# Tuning a nanobody against a bacterial HEPN domain protein

The starting design was a 115-residue nanobody seated against a largely helical patch of its target, a bacterial HEPN domain-containing protein. Every structure and binding effect described here comes from computation, not measurement.

Target sequence: MSEDFASAAVRHFRDGTLLEGERRIPNADQLFGFAAECAIKSALVGLPGCADSGGLARKHVVHIDELWGRAQLQSIQKRYPGLMAVLKGLQQPFADWSTNQRYGPDDIVTEEVLKCHHRAALRVLGSVGLSGVRREE

Starting nanobody: QVQLQESGGGLVQAGGSLRLSCAASGSISDDGFMTWYRQAPGKQREWVATMYDDDTINYASSVEGRFTLSRDNAKNTVYLQMNSLKPEDTAVYYCNLLRNLEQYWGQGTQVTVSS

Predicted structure:
Amino acid sequence: MSEDFASAAVRHFRDGTLLEGERRIPNADQLFGFAAECAIKSALVGLPGCADSGGLARKHVVHIDELWGRAQLQSIQKRYPGLMAVLKGLQQPFADWSTNQRYGPDDIVTEEVLKCHHRAALRVLGSVGLSGVRREE
Amino acid sequence: QVQLQESGGGLVQAGGSLRLSCAASGSISDDGFMTWYRQAPGKQREWVATMYDDDTINYASSVEGRFTLSRDNAKNTVYLQMNSLKPEDTAVYYCNLLRNLEQYWGQGTQVTVSS
């Protein structure tokens, strides 16, 4: 099985949006975190020094709460300046996100936190050119 | 389906100013992001600036301080005010709307800055 971060990012974002519409807050929130994570990894995997034939370099095999800072690289600034602007412009928007929240109570994530993560995820996906619809112009 | 139309491009001397407009038609939700890109001949498309749904704006470092993004909600139009133009700003400028992972593109408007 091979990784496909771009497809995963879009899938997680779409499923998160579906769950949000059904007011399934904690799971929607987890998926938006994974969507942003996969979108950033999709950019890293194509850059020198960030991946090899075995996949992402180990320092980038982390979740979105740590990846936000680790992805602020000169190579990202050069190839994805829009993504870098998002990473620097939002102050650690997933610092309050963790996979451990999947073990928490139903109210561990508020609607306000979910909206914040949703917007941050959309900014990340957009900045790396991911779309669920069309690539024609 | 949304359509975008850029306008305001043209020929200008270095140091001059232009204002680009991107007018949207069709249904637009409040959660859309408006982005300007530019592409010079023989180069890859370059991100210029994005206005987010909370009116936060990010600029590329090459244009920060010289370009200003603004919006007129009544007209569904975004403006890019370009001051202190340089020959390296010469490009076709495109506006883009990102809404719920759907992207919509305009046809582009040519900006030419002569030295």
């Amino acid at each position: 099985m091979s990784e496909d971060f771009a497809s995963a990012a879009v899938r997680h974002f779409r499923d998160g949006t579906l769950l949000e519409g059904e007011r399934r807050i904690p799971n929607a929130d987890q998926l938006f975190g994974f969507a942003a994570e996969c979108a950033i990894k999709s950019a890293l995997v194509g850059l020198p020094g960030c991946a090899d034939s075995g996949g992402l370099a180990r320092k980038h095999v982390v979740h979105i709460d740590e990846l936000w800072g680790r992805a602020q690289l000169q190579s990202i600034q050069k190839r994805y300046p829009g993504l870098m602007a998002v990473l620097k412009g939002l102050q650690q928007p997933f610092a309050d996100w963790s996979t451990n929240q999947r073990y928490g109570p139903d109210d561990i994530v508020t609607e306000e936190v979910l909206k914040c993560h949703h917007r941050a995820a959309l900014r990340v996906l957009g900045s790396v050119g991911l779309s669920g619809v069309r690539r024609e112009e | 389906q949304v359509q975008l139309q850029e306008s305001g491009g043209g020929l200008v001397q270095a140091g001059g100013s232009l204002r680009l407009s991107c007018a949207a038609s069709g249904s637009i939700s409040d959660d859309g992001f408006m982005t300007w890109y530019r592409q010079a001949p023989g180069k890859q498309r370059e991100w210029v600036a994005t206005m987010y749904d909370d009116d936060t704006i990010n600029y590329a470092s090459s244009v920060e301080g010289r370009f200003t993004l603004s919006r007129d909600n009544a007209k569904n139009t975004v403006y890019l005010q370009m001051n202190s133009l340089k020959p390296e700003d010469t490009a076709v400028y495109y506006c883009n709307l990102l809404r719920n992972l759907e992207q919509y593109w305009g046809q582009g408007t040519q900006v030419t800055v002569s030295s």

Residues are numbered sequentially along each chain, not by an antibody scheme. In the binder's CDR1, Phe33 lay against target Leu122 and Arg123. CDR2 gathered around that arginine, with Tyr52 resting on it and Asp53 and Asp54 forming salt bridges. Binder Asn58 met target Ala85, while framework Trp47 covered target Pro81, Gly82 and Ala85.

In CDR3, Leu98 touched target Leu122, and Glu102 touched target Val133. Binder Leu101 nestled among target Val10, Phe13, Leu122 and Leu125, its backbone hydrogen-bonded to target Ser131 and Gly132. Each step was made on, and compared with, the best design so far: the baseline.

## Step 1: F33I

F33I weakened predicted affinity for the target and was dropped. The binder's phenyl ring had lain across target Leu122 and Arg123, and a smaller, branched isoleucine may cover those side chains less well. The variant could not be placed reliably, so its contacts are unknown.

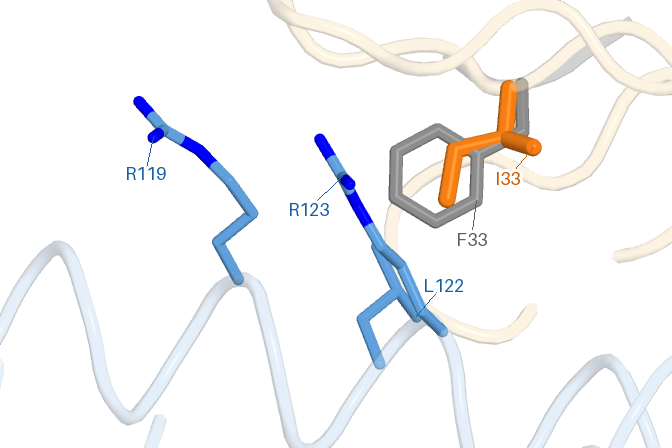
F33I near target Arg119, Leu122 and Arg123, with the old side chain in gray, the new one in orange and target residues in blue. Each close-up shows one of several predicted models, with close polar atoms joined by dashes; a bond that most other predictions lack is treated as absent in the text.

## Step 2: D54N/L101F

With D54N/L101F in place, predicted binding was far weaker than for the baseline, and no dependable pose emerged. The pair removed a charge that had partnered target Arg123 and enlarged a side chain already surrounded by hydrophobic target residues. Either could have contributed.

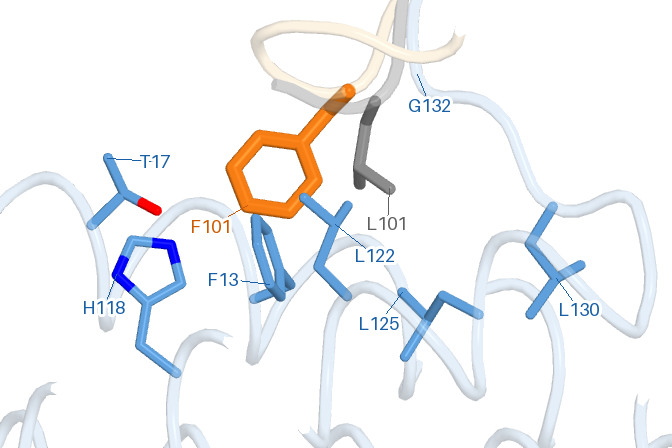
L101F laid onto the earlier design's pose, among target Phe13, Leu122, Leu125 and Gly132.

## Step 3: D31W/Y52H

D31W/Y52H made the nanobody a much poorer binder in the prediction, leaving its position uncertain. Binder Asp31 had only grazed target Leu122, whereas Tyr52 had leaned on target Arg123. Histidine may support that arginine less well, but its effect cannot be separated from that of the bulky tryptophan.

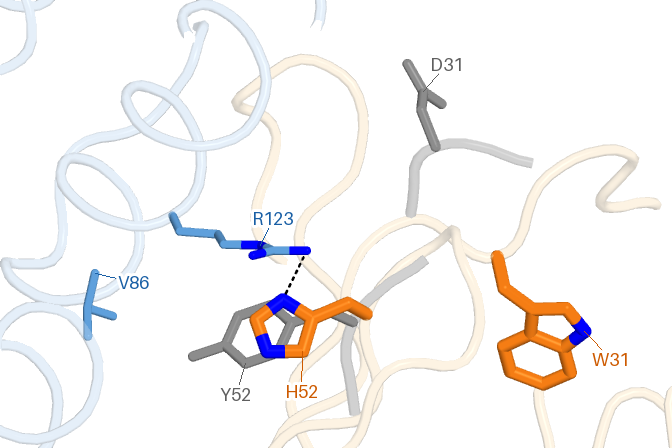
Y52H and D31W, with target Val86 and Arg123.

## Step 4: L98T

Carrying L98T, the modelled complex appeared far less stable than the baseline and had no well-defined arrangement. Threonine is shorter and more polar than leucine, so it probably gave up the hydrophobic contact with target Leu122. The starting design remained the baseline.

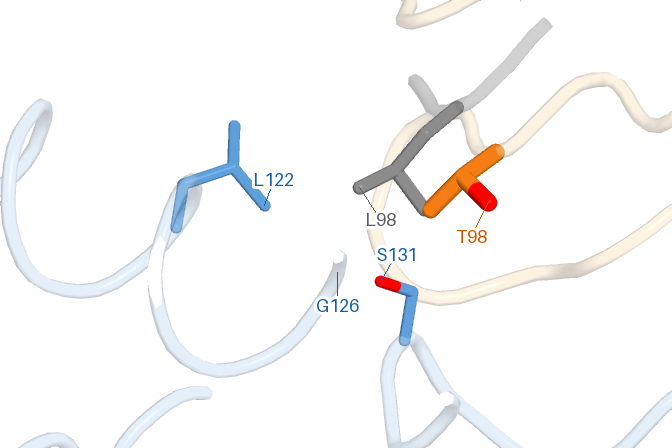
L98T beside target Leu122, Gly126 and Ser131.

## Step 5: Q103H

According to the prediction, the Q103H variant bound better than the baseline. Binder Gln103 had merely brushed the target loop at Gly129, Leu130 and Ser131. Histidine hydrogen-bonded to the backbone of target Leu130 and rested against Ser131, perhaps because a rigid ring presents its polar atoms more steadily than a flexible glutamine. Q103H was carried forward.

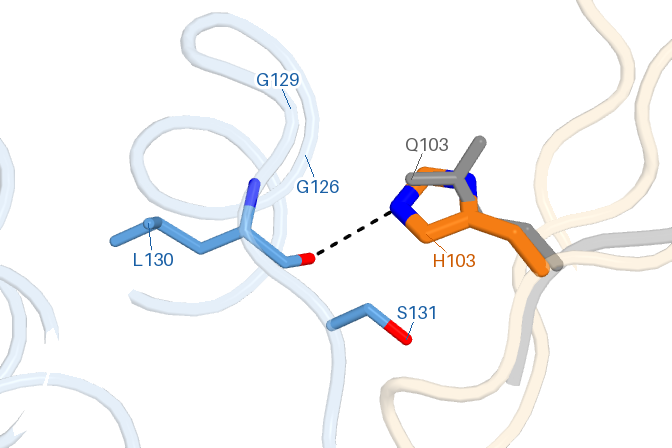
Q103H beside target Gly126, Gly129, Leu130 and Ser131.

## Step 6: I57T/L98F

The I57T/L98F variant was also predicted to bind better, and became the baseline. Binder position 57 made no lasting target contact before or after. Phe98 kept the leucine's contact with target Leu122 and extended to Leu125 and Gly126, where the absence of a glycine side chain leaves room for a ring.

Its neighbors adjusted too: binder Leu101 traded target Leu125 for Arg14, and binder His103 traded target Ser131 for Gly126 and Gly129. The contacts suggest a role for the new ring, though neither mutation was tested alone.

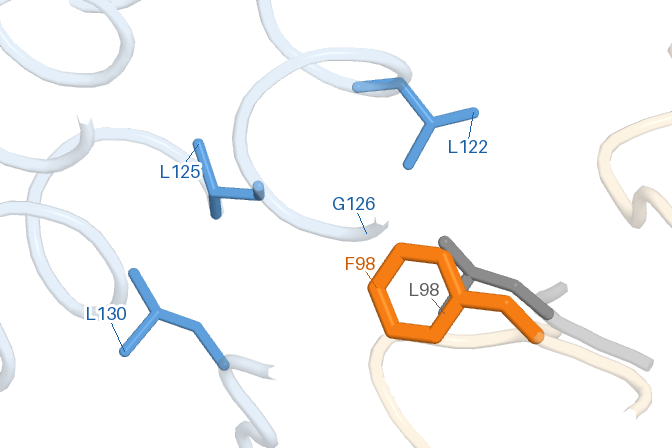
L98F with target Leu122, Leu125, Gly126 and Leu130.

## Step 7: R99K

R99K left predicted affinity essentially as it was and was not kept. Neither arginine nor lysine at this binder position engaged the target consistently, and the swap preserved the positive charge.

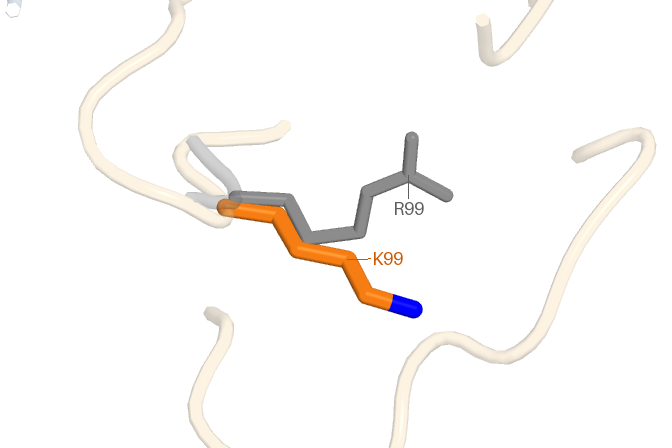
R99K, with no target residue near enough to be drawn.

## Step 8: R99K/H103F

With R99K/H103F in place, computed binding was about the same, so the baseline stood. Binder Lys99 again stayed out of the interface. Phe103 lost the hydrogen bond to target Leu130 but lay along target Gly126, Gly129, Leu130 and Ser131. Broader packing may have made up for the missing bond.

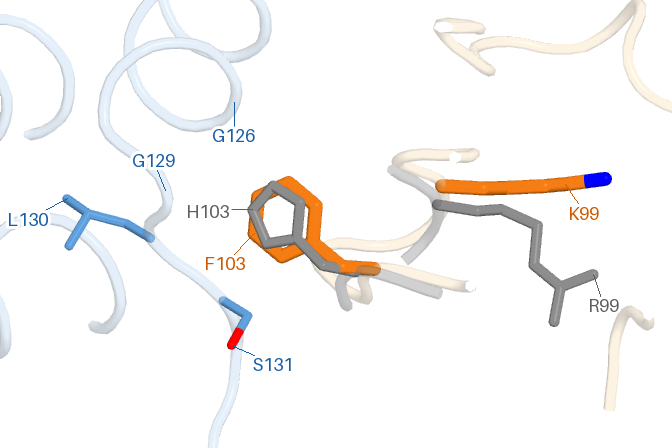
H103F and R99K, with target Gly126, Gly129, Leu130 and Ser131.

## Step 9: D54N/T56D

D54N/T56D rendered the binder neither more nor less potent in the prediction and was set aside. Binder position 54 went from a salt bridge to a hydrogen bond with target Arg123 and also touched Arg119. Position 56 did the reverse, replacing its hydrogen bond with a salt bridge and packing against the same Arg123. Binder His103 lost contact with target Gly126. In effect the negative charge moved, which probably kept the arginine satisfied.

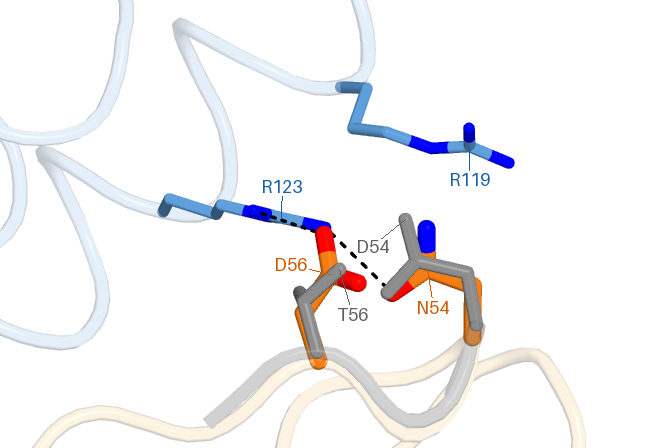
D54N and T56D beside target Arg119 and Arg123.

## Step 10: L101N

The modelled complex carrying L101N looked far less stable than the baseline, with no trustworthy pose. Binder Leu101 had pressed against target Phe13 and Arg14 while its backbone bonded to that of Gly132. Asparagine is similar in size, so its polarity is the likely problem in this mostly hydrophobic pocket.

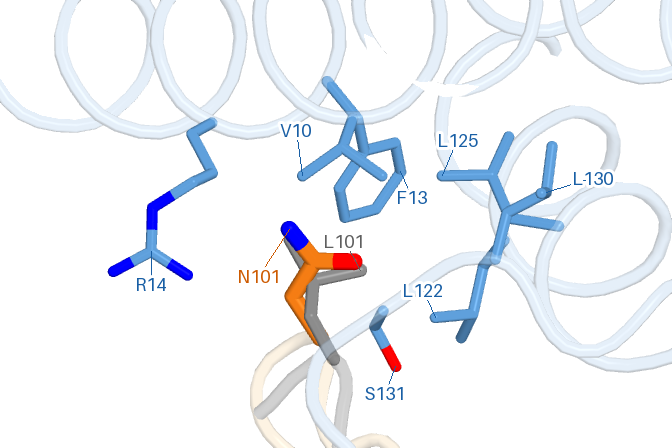
L101N among target Val10, Phe13, Arg14, Leu122 and Leu125.

## Step 11: F33A/F98I

By the prediction, the F33A/F98I variant bound far worse than the baseline and could not be positioned with confidence. Together, the two binder rings had covered target Leu122, Arg123, Leu125 and Gly126. Smaller side chains presumably left much of that helix face bare, though each one's share of the loss is unknown.

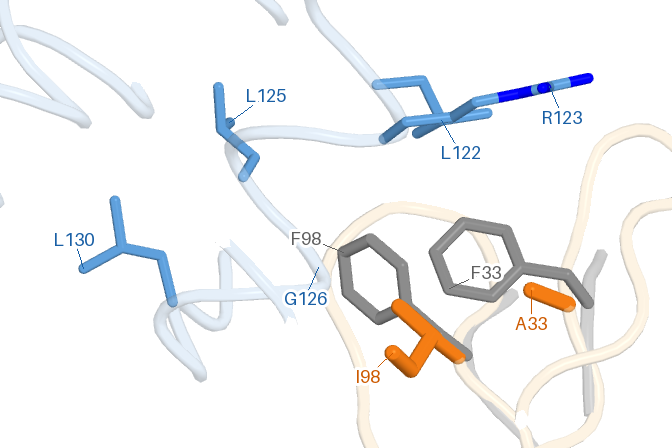
F98I and F33A laid onto the earlier design's pose, with target Leu122, Arg123, Leu125 and Gly126.

## Step 12: T56S

The T56S variant was predicted to bind about as well as the baseline and was not adopted. Binder Thr56 had hydrogen-bonded to target Arg123, which serine hardly reached. Meanwhile binder Asp54 gained a salt bridge with target Arg119, possibly offsetting the loss.

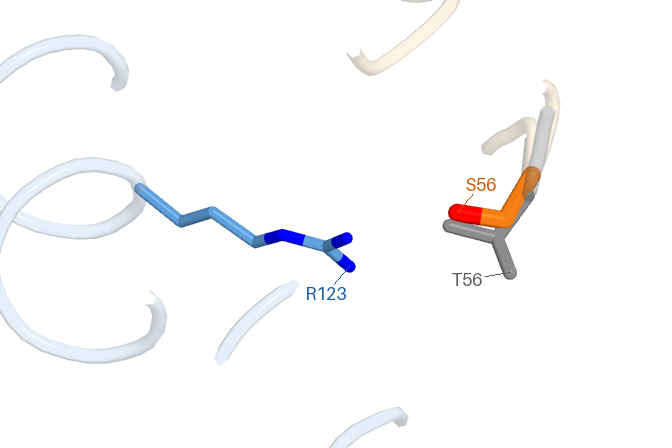
T56S next to target Arg123.

## Step 13: Y52S

Y52S sharply weakened predicted affinity and left the binding geometry unresolved. Serine keeps a hydroxyl but lacks the ring and reach of tyrosine. Aromatic rings pair well with arginine, so the loss of packing against target Arg123 is a plausible cause.

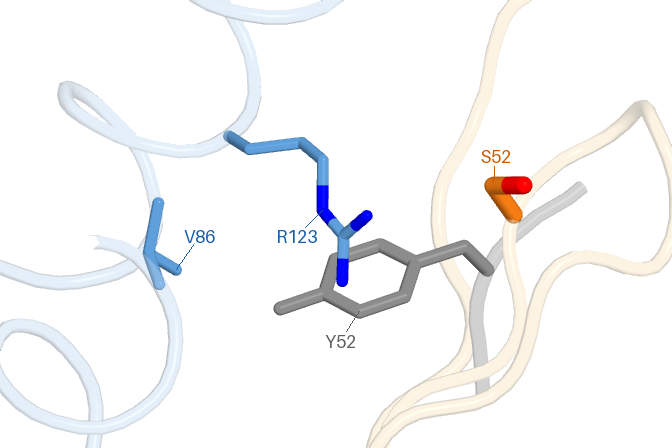
Y52S with target Val86 and Arg123.

## Step 14: L101H

With L101H in place, computed binding was much weaker than for the baseline, and no reliable pose was found. A flat, polar imidazole probably fits poorly where the binder's leucine had met target Phe13 and Arg14.

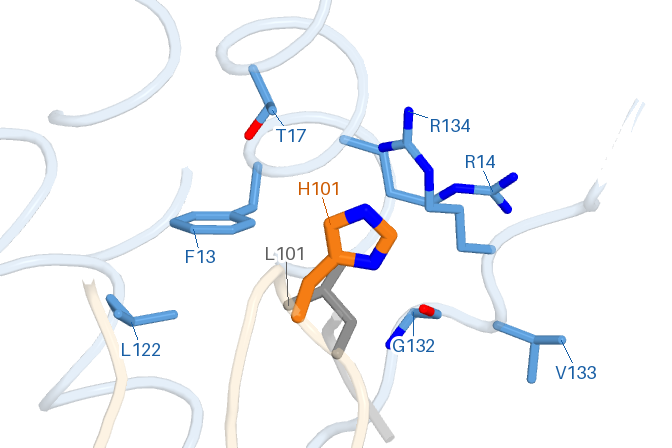
L101H near target Phe13, Arg14, Leu122 and Gly132.

## Step 15: D31Y/G32S

D31Y/G32S made no real difference to predicted binding, and neither mutation was retained. Where binder Asp31 had skimmed target Leu122, Tyr31 lay against target His118 and Arg119. Binder Ser32 just reached target Leu122, whereas glycine had made no steady contact. The contacts do not explain why the added packing brought no gain.

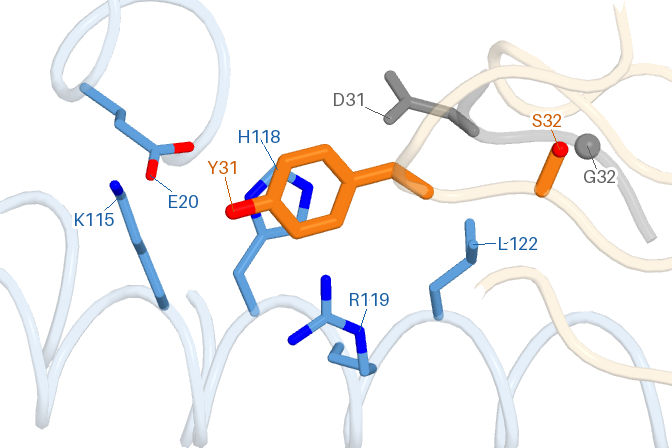
D31Y and G32S near target Glu20, Lys115, His118, Arg119 and Leu122.

## Step 16: Y52F/L101R

Carrying Y52F/L101R, the modelled complex appeared far less stable than the baseline, and its arrangement was uncertain. Binder position 52 lost only the hydroxyl from the ring that had met target Arg123. Arg101 would bring a positive charge beside target Phe13 and Arg14, which seems the harsher change, although neither was isolated.

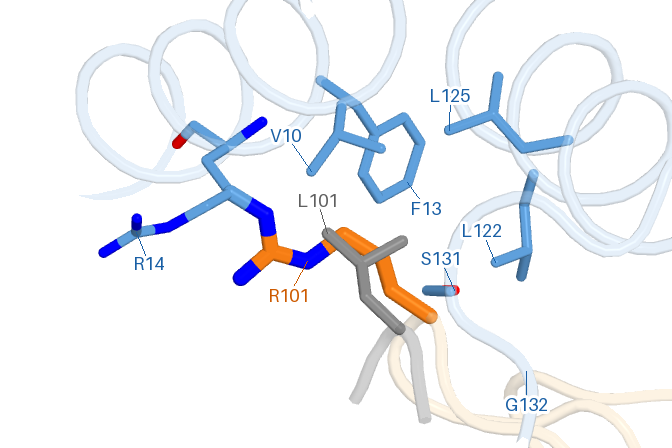
L101R among target Val10, Phe13, Arg14, Leu122 and Leu125.

## Step 17: L101F/E102Q

According to the prediction, the L101F/E102Q variant bound far worse than the baseline. Yet binder Phe101 kept the leucine's contacts, including the backbone hydrogen bond, and added packing with target Val10, Leu125, Ser131 and Gly132. Binder Gln102 shed a negative charge that had sat near target Glu136, and touched Val133.

Binder Phe33, however, lost contact with target Leu122. The larger ring may have nudged the nanobody out of its seat, but the contacts alone do not account for so large a drop.

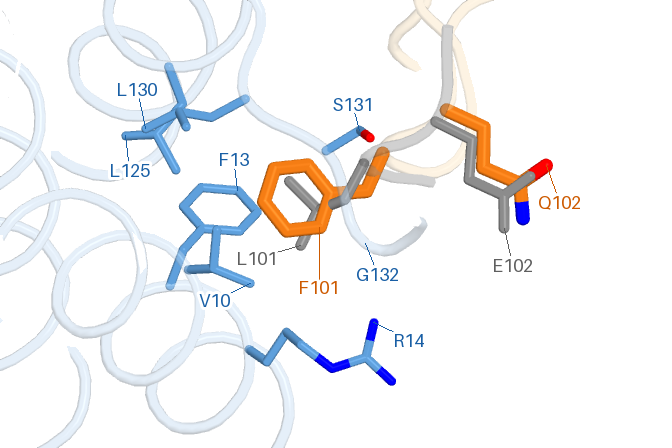
L101F and E102Q with target Val10, Phe13, Arg14, Leu125, Ser131 and Gly132.

## Step 18: F98H/L101M

The F98H/L101M variant was predicted to bind far worse, gave no convincing pose and was discarded. Histidine put polar atoms where binder Phe98 had covered target Leu122, Leu125 and Gly126, while a longer, more flexible methionine replaced the leucine beside target Phe13 and Arg14. Either or both may have loosened the fit.

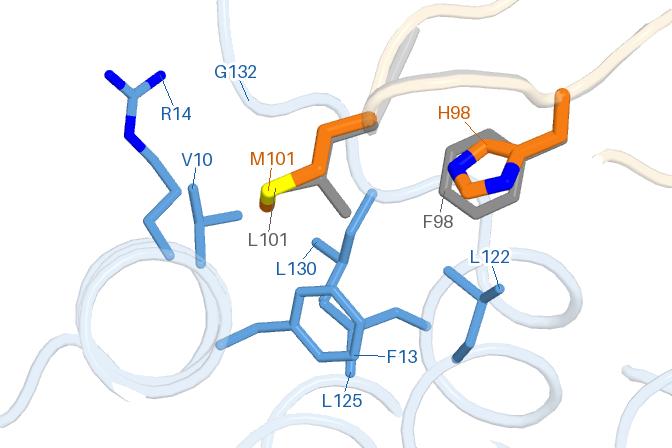
L101M and F98H laid onto the earlier design's pose, with target Phe13, Arg14, Leu122 and Leu125.

## The final design: I57T/L98F/Q103H

The best design was the baseline reached in step 6, carrying I57T/L98F/Q103H. It was predicted to bind far better than the starting nanobody, with a confidently modelled interface.

Final nanobody: QVQLQESGGGLVQAGGSLRLSCAASGSISDDGFMTWYRQAPGKQREWVATMYDDDTTNYASSVEGRFTLSRDNAKNTVYLQMNSLKPEDTAVYYCNLFRNLEHYWGQGTQVTVSS

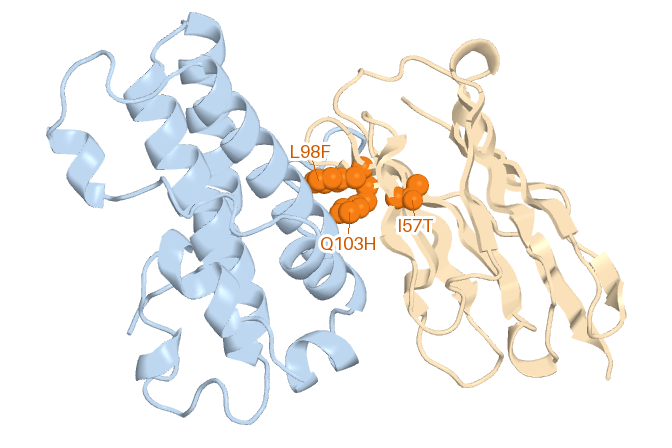
The whole final complex, with the target in pale blue, the binder in pale orange and the I57T/L98F/Q103H side chains as orange spheres.

## What this target wants from a binder

The predictions favor aromatic cover for the target helix from Leu122 to Gly126, supplied by phenylalanines at binder positions 33 and 98. Around target Arg123 they favor binder Tyr52 and a nearby acidic side chain, which served about equally at position 54 or 56. At binder position 103, a histidine or phenylalanine ring suits the target loop around Gly129 and Leu130. Binder Trp47 and Asn58 hold the patch around target Ala85, though neither was varied.

At binder position 101, beside target Phe13 and Arg14, the predictions favor leucine. Every variant that replaced it fared far worse, although only asparagine and histidine were tested alone.

The changes to avoid, by these predictions, are smaller or more polar side chains at binder positions 33, 52 and 98, and polar, charged or bulkier ones at 101. Binder positions 31, 32, 56 and 99 tolerated some substitutions without benefit, and extra contacts did not by themselves mean stronger predicted binding.